# Fitting a nanobody to a helical face of a Halomonas histidine kinase

## The target and its site

The target is a multi-sensor hybrid histidine kinase from Halomonas, or possibly one domain of it. Such proteins pass phosphate groups along bacterial signalling pathways. The binder is a nanobody of 122 residues, and both chains are numbered sequentially, not by an antibody scheme.

Target sequence: MTLPLESLREFDIDAGLVYADGDQELYLEVLAMFHEQLTTEFAGLPQRLRTDITTDLARQAHTLKGSASSVGATHIAAAAQVIDQQIKEGKTSLEVELLDRLHASIQSALHELNSVL

Starting nanobody: QVQLQESGGGLVQAGGSLRLSCAASGNPISNLPTGWYRQAPGKEREFVASINIFDRIKYADSVKGRFTISRDNAKNTVYLQMNSLKPEDTAVYYCAVIEALLAALAGDYDYWGQGTQVTVSS

Computed backbone of the complex, before any changes:
């Protein structure tokens, strides 16, 4: 199934297609996997990051940054990048506004993906 | 963190074969886009082959038809089968992985092995 790629606001499709070497079928597979990740592996991650930041939570934030970047999910990637950097700098708590932005970006992306996948 | 260990390098006559292994720990290789790169003395590191988590495979033009990348998820290992080796294939070979759904452009990978030497004599 071909996505109406120009209709997605939460995804920079051109950036994502560069990662997929211009292969639209691969890009759709990657989007479906990212959707699955957002509903499973990353479910509730912004809320869980409000607690003690374990090694596993740090890895999840880093992976979210990488996965979001590879599909062109620019708002998620931007928030996750800040989170990843702050954790690497040794911060033990993260700003609520940052975590709220990540949460909102994830919910908005899920809304779009549910409508086209 | 992911750790990578290459093995299988060595000295081989032109026309011969070698199989390189890249054993991963810390994260399943099934979740990690993986690439092989090589660097000859005095040259820049160059792309050789890659396999992503969707089993899509790419090769550098210089190795197509001679090299084969594969993955064994049960052994958490990626392989590079190198056939019909030429002196120009002489290099240190590195495997690399990234924690993402797809690899970044220009080979910007998170983790790299220490490399294994391949030397092809004429």

The site is mostly helical. Target residues Leu26, Val30, Met33 and Phe34 give it a greasy surface, Gly66 and Ser67 lie on another stretch of helix, and the acids Asp21, Asp23 and Glu29 add negative charge. In the starting model the binder's CDR2 and CDR3 loops make the contacts. Structures and binding effects here are all computed from modelled interfaces; none has been measured.

## The charged side of CDR2

The first design puts histidine in place of Arg56, a CDR2 residue of the binder. The arginine forms salt bridges with target Asp23 and Glu29 and rests against Leu26. The Arg56 to histidine change seems to hurt: predicted binding is worse, and the starting design remains the template. Histidine keeps only the Leu26 contact. The likely reason is charge, since histidine is mostly neutral at ordinary pH and pairs less well with acids.

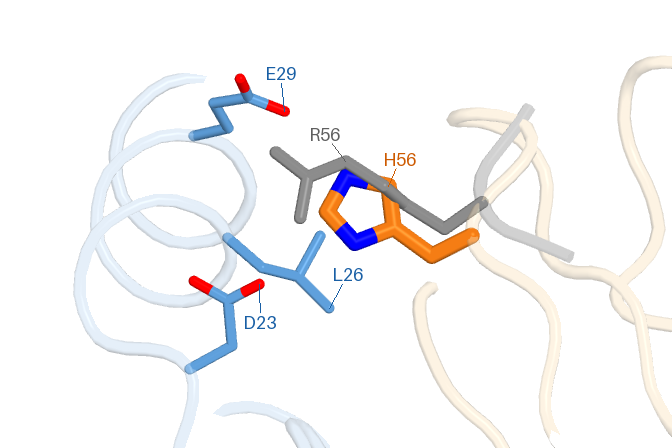
Histidine in place of binder Arg56 (old side chain gray, new one orange), with target residues Asp23, Leu26 and Glu29 in blue. These views use one predicted model apiece and draw its polar contacts as dashes; some don't hold up in repeat predictions, and the text doesn't count them.

## The CDR3 loop against the helices

The next design carries four mutations: leucine in place of Asn52 in CDR2, and in CDR3 arginine in place of Ala100, phenylalanine in place of Leu101 and aspartate in place of Leu102. Asn52 only grazes target Leu26. Ala100 sits on Gly66, Leu101 covers Val30, Met33, Phe34, Gln37 and Ser67, and Leu102 meets Tyr19, Ala20 and Val30. For this set, the model expects binding to fall a long way, so the template stays. It finds no reliable placement for the variant, so the new contacts are unknown. Bringing charge into a largely nonpolar surface may contribute, but the four changes cannot be separated.

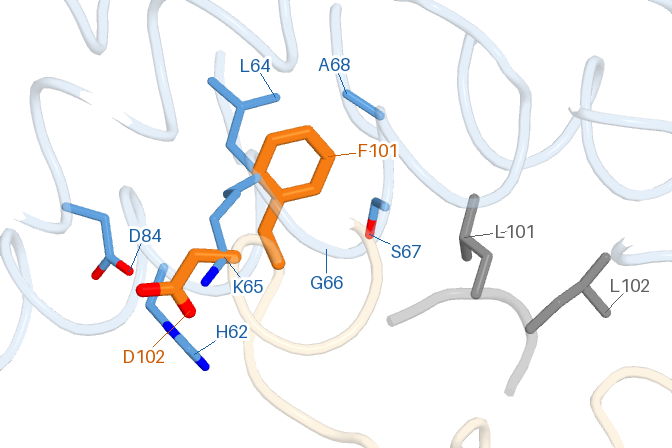
Phenylalanine at binder position 101 and aspartate at 102, laid onto the earlier pose, near target residues His62, Gly66, Ser67 and Asp84.

Another four-part design stays within CDR3: isoleucine in place of Leu101, methionine in place of Leu102, leucine in place of Ala104 and tryptophan in place of Tyr111. Ala104 has only a slight contact with target Tyr19, and Tyr111 has no steady one. Binding to the target is what is examined, and the predicted result is a clear gain over the running best. All four mutations enter the template. Ile101 keeps its predecessor's contacts and adds a backbone hydrogen bond to Ser67. Met102 gives up Ala20 but gains Ser70, including a backbone hydrogen bond. Leu104 now covers Val18 and Tyr19, while Trp111 still touches nothing steadily. The added nonpolar contact at 104 may help, though no single change can claim the gain.

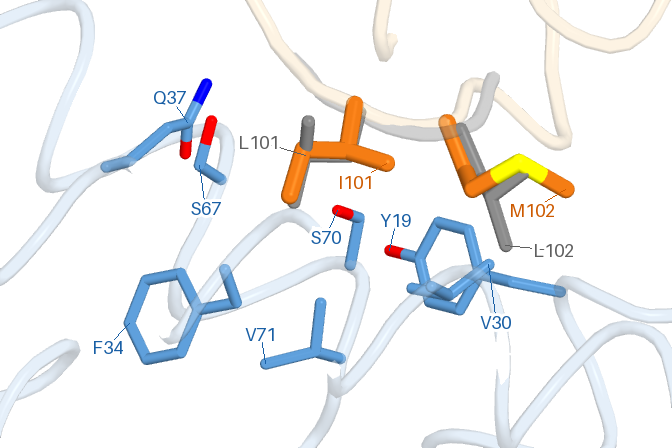
Isoleucine in place of binder Leu101 and methionine in place of Leu102, with target residues Tyr19, Val30, Phe34, Ser67 and Ser70.

Next comes valine in place of Ile98, near the start of CDR3, where the isoleucine has no steady contact with the target. Should this mutation be made, recognition of the target is predicted to improve, and valine joins the template. Val98 makes no steady contact either. The contacts do not explain the gain; an indirect effect on the loop is possible.

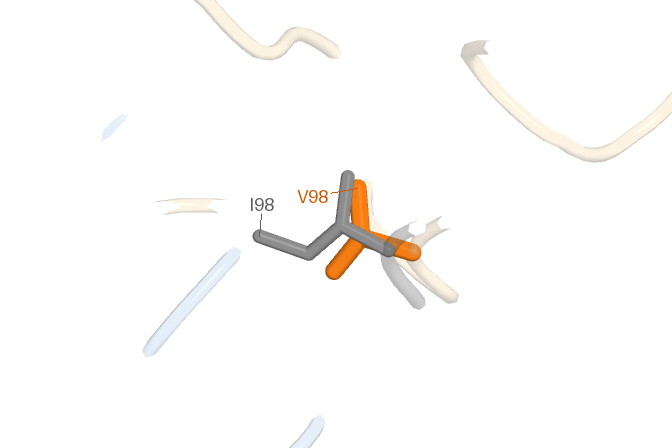
Valine in place of binder Ile98, with no target residue close enough to be drawn.

## CDR2 and the far end of CDR3

One design pairs two CDR2 mutations, lysine in place of Asn52 and histidine in place of Phe54, with two in CDR3, arginine in place of Asp108 and glutamate in place of Asp110. Phe54 covers target Leu26, Glu29, Val30 and Met33. Asp108 rests on Tyr19, and Asp110 contacts and hydrogen-bonds His62. The combined change seems to hurt badly, by prediction, and the template is kept. The binder takes up a different pose: Lys52 reaches Glu29, His54 makes only slight contact with Ala32 and Leu117, and positions 108 and 110 lose steady contact. Histidine is smaller and more polar than phenylalanine, which may weaken the greasy contact, but the other three mutations may matter too.

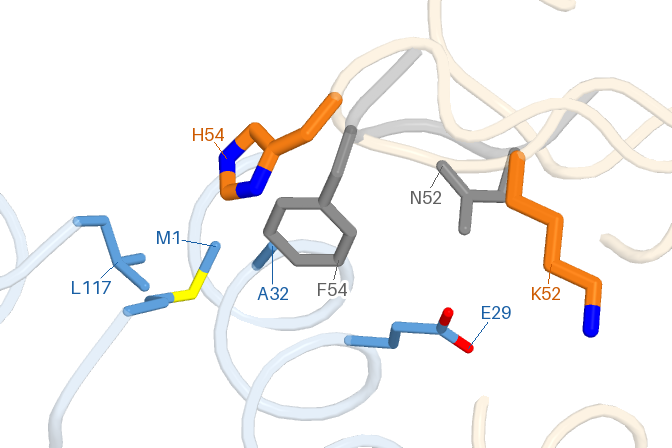
Histidine in place of binder Phe54 and lysine in place of Asn52, with the old binder laid onto the new pose and target residues Glu29, Ala32 and Leu117.

Back in CDR3, leucine replaces both Ile101 and Met102. In the template, Ile101 covers target Val30, Met33, Phe34, Gln37, Ser67 and Val71, and Met102 covers Tyr19, Val30 and Ser70; each also has a backbone hydrogen bond, to Ser67 and Ser70 respectively. For this pair, the model expects binding to fall, and the template holds. Both hydrogen bonds disappear, Leu101 loses Val71, Leu102 exchanges Ser70 for Ala20, and the binder's Ile53 loses Met33. The thinner set of contacts is a plausible cause, shared between the two mutations.

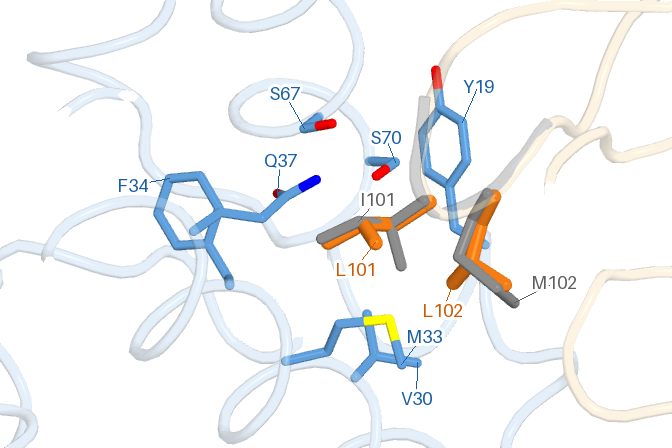
Leucine in place of binder Ile101 and Met102, with target residues Tyr19, Val30, Met33, Phe34, Ser67 and Ser70.

A related design again has leucine in place of Ile101, now with isoleucine in place of Met102. The residues being replaced have the contacts just described. Binding is what is examined, and the predicted result is a large loss relative to the running best, which does not change. The model cannot place this variant dependably, so the contacts offer no explanation for why it fares worse than the double leucine.

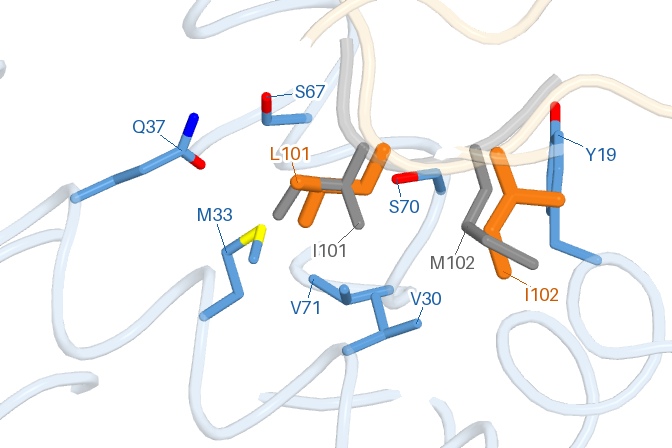
Leucine in place of binder Ile101 and isoleucine in place of Met102, with target residues Tyr19, Val30, Met33, Ser67 and Ser70.

Another design combines leucine in place of Phe54 with glutamate in place of Asp110. These positions hold the aromatic contact with Leu26, Glu29, Val30 and Met33 and the hydrogen bond to His62. Should both mutations be made, recognition of the target is predicted to deteriorate sharply; neither is carried forward. No trustworthy pose emerges. Losing the aromatic ring is one possible cause, and the longer acid at 110 is another.

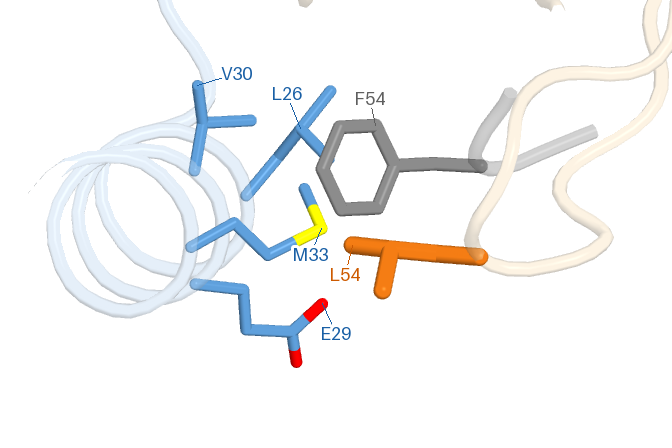
Leucine in place of binder Phe54, with target residues Leu26, Glu29, Val30 and Met33.

Position 56 returns with leucine in place of Arg56. In the current template the arginine has a salt bridge with target Asp23 and contacts Leu26. The leucine change seems to hurt, with a large predicted loss, and Arg56 stays. Leu56 moves onto Ala20 and Asp21, and Ile101 loses its backbone hydrogen bond to Ser67. Leucine has no charge to offer the acids, which likely explains part of the fall.

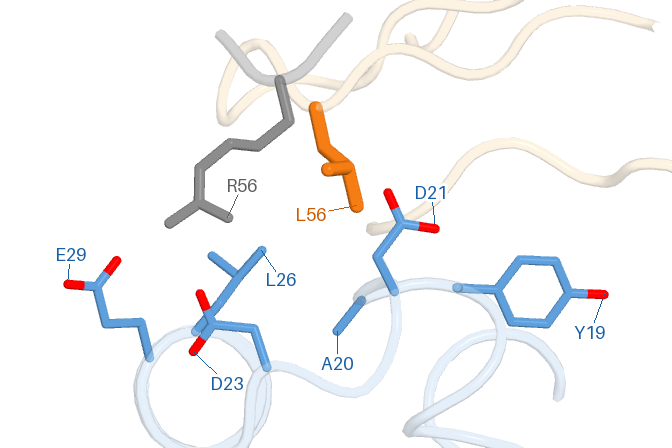
Leucine in place of binder Arg56, with target residues Ala20, Asp21, Asp23, Leu26 and Glu29.

A four-part design then places aspartate at Asn52, asparagine at Phe54, phenylalanine at Ala103 and tyrosine at Asp108. Asn52 and Ala103 have only marginal contacts, with target Leu26 and Tyr19; Phe54 and Asp108 are as before. For this combination, the model expects binding to fall steeply, and the template is unchanged. The variant's pose is unresolved. Asparagine is a small polar substitute for an aromatic side chain on a greasy patch, a likely handicap, but the design does not isolate it.

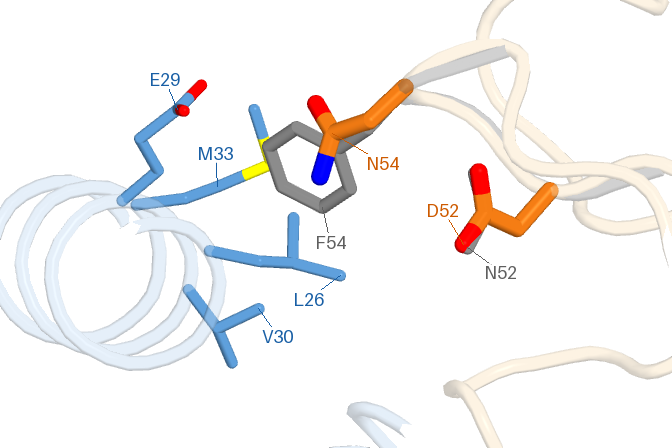
Asparagine in place of binder Phe54 and aspartate in place of Asn52, laid onto the earlier pose, with target residues Leu26, Glu29, Val30 and Met33.

## The middle of CDR3

Here a single mutation puts valine in place of Ile101, which covers Val30, Met33, Phe34, Gln37, Ser67 and Val71 and holds the backbone hydrogen bond to Ser67. Binding is examined once more, and the prediction is a large loss against the running best, so isoleucine stays. The model gives no dependable placement. Valine is one carbon smaller and may fill the site less well.

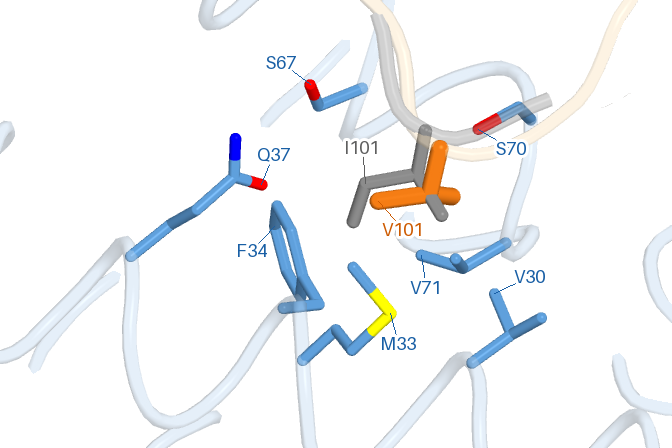
Valine in place of binder Ile101, with target residues Val30, Met33, Phe34, Ser67 and Val71.

The neighbouring positions change together in the next design: serine in place of Ala100, which sits on target Gly66, and phenylalanine in place of Met102, which contacts Tyr19, Val30 and Ser70. Should this pair be made, recognition is predicted to deteriorate greatly, and the template remains. Again the pose is uncertain. The bulk of phenylalanine may be hard to accommodate, but serine's share is unknown.

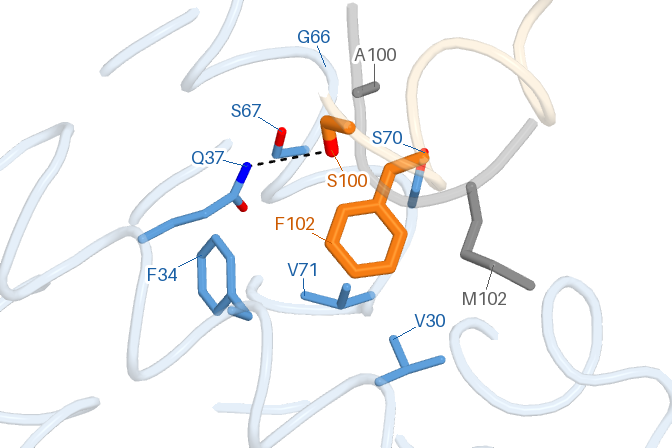
Phenylalanine in place of binder Met102 and serine in place of Ala100, with target residues Val30, Gly66, Ser67 and Ser70.

## The CDR2 aromatic and CDR1

Leucine in place of Phe54 now appears alone. The phenylalanine covers target Leu26, Glu29, Val30 and Met33. The change seems to hurt, and the predicted loss is large; Phe54 is retained. Leu54 keeps Leu26, Glu29 and Met33 but loses Val30. It is still greasy, so the missing size and aromatic ring are the likely weakness.

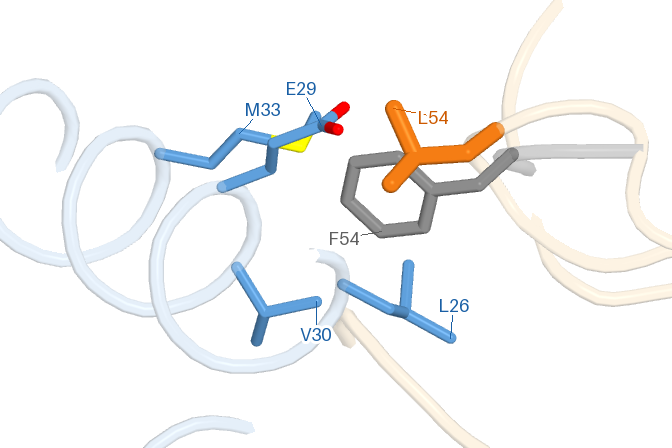
Leucine alone in place of binder Phe54, with target residues Leu26, Glu29, Val30 and Met33.

Two positions without steady target contact change next: asparagine in place of Pro33 in CDR1 and serine in place of Leu105 in CDR3. For this pair, the model expects binding to rise, and both mutations enter the template. Neither new residue touches the target steadily. Elsewhere, Arg56 regains its salt bridge with Glu29, while Ile101 loses Gln37. The extra charge pairing may contribute, but how the mutations bring it about is unclear.

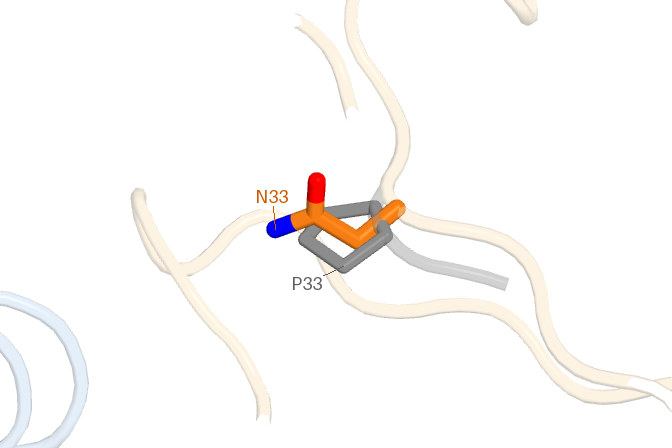
Asparagine in place of binder Pro33, with no target residue close enough to be drawn.

## Both loops together

The next design puts leucine in place of Phe54, Ile101 and Met102, and arginine in place of Leu104, which covers target Val18 and Tyr19. The outcome examined is binding, and a large loss from the running best is predicted; the template stands. Leu54 again misses Val30. Leu101 keeps its backbone hydrogen bond and regains Gln37, Leu102 adds Ala20, and Arg104 keeps only Tyr19. The leucine at 54 probably accounts for much of the loss, since it is costly alone; the arginine's effect is not isolated.

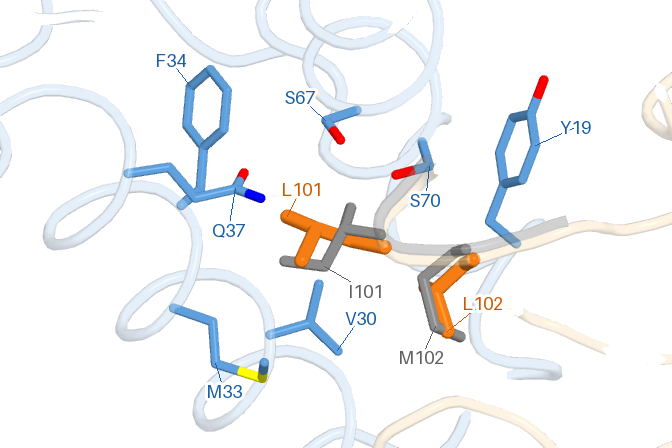
Leucine in place of binder Ile101 and Met102, with target residues Tyr19, Val30, Met33, Phe34 and Ser67.

In CDR2, asparagine replaces Lys58, which contacts target Asp21 and forms a salt bridge with it. Should this mutation be made, recognition is predicted to deteriorate, and lysine is kept. Asn58 has no steady contact; Ile101 regains Gln37, but Leu104 loses Val18. Asparagine carries no charge to pair with the acid, the simplest explanation.

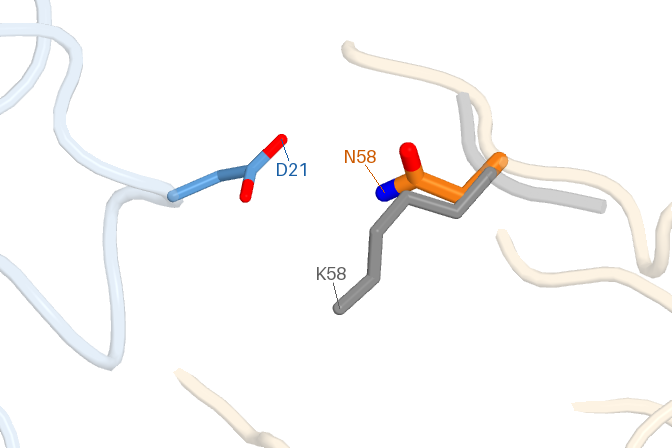
Asparagine in place of binder Lys58, with target residue Asp21.

A further design has glutamine in place of Ile53, glutamate in place of Ala100, leucine in place of Ile101 and phenylalanine in place of Leu104. Ile53 rests on target Met33, and Ala100 on Gly66. The set seems to hurt severely, by prediction, and none of it is adopted. The pose is not reliable. Polar or charged groups at 53 and 100 may suit these close contacts poorly, but the causes cannot be divided.

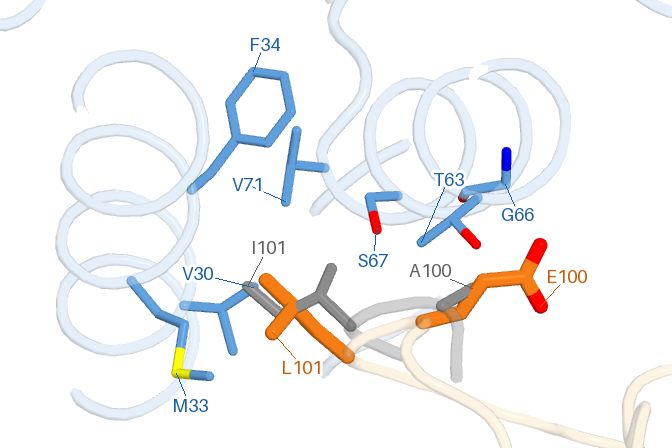
Leucine in place of binder Ile101 and glutamate in place of Ala100, with target residues Val30, Met33, Thr63, Gly66 and Ser67.

The overall best is therefore the template containing Asn33, Val98, Ile101, Met102, Leu104, Ser105 and Trp111, predicted to bind far better than the starting design.

Final nanobody: QVQLQESGGGLVQAGGSLRLSCAASGNPISNLNTGWYRQAPGKEREFVASINIFDRIKYADSVKGRFTISRDNAKNTVYLQMNSLKPEDTAVYYCAVVEAIMALSAGDYDWWGQGTQVTVSS

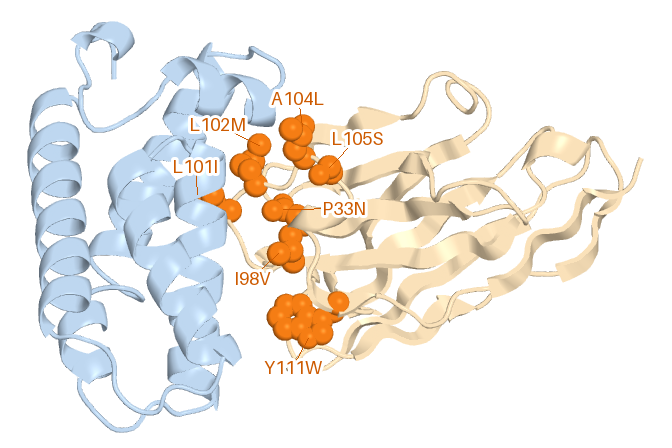
The whole final complex, with the target pale blue, the binder pale orange and the side chains that differ from the start shown as orange spheres.

## What this target wants from a binder

The predictions favor an aromatic anchor in CDR2. Phe54 covers target Leu26, Glu29, Val30 and Met33, and leucine alone is costly there; histidine and asparagine also appear in losing designs, though with other changes. Beside it, positive charge suits the acids: Arg56 for Asp23 and Glu29, Lys58 for Asp21. Neutral replacements at either position are predicted to weaken binding.

In CDR3, the favored centre is Ile101 on Val30, Met33, Phe34 and Ser67. Valine alone loses heavily, while leucine and phenylalanine were tried only in company. Met102, against Tyr19 and Val30, belongs to the best combination, but its own contribution is unproven. A greasy Leu104 appears useful against Val18 and Tyr19, with the same caution.

Small Ala100 on Gly66 is the safer choice, as arginine, serine and glutamate all appear in failing combinations. Asp110, bonded to His62, is also best kept, although glutamate there was never tested alone. Glu99, never varied, pairs with target Arg59 in the final model. Finally, positions away from the contact surface deserve attention: valine at 98, and asparagine at 33 with serine at 105, are predicted to help without touching the target steadily.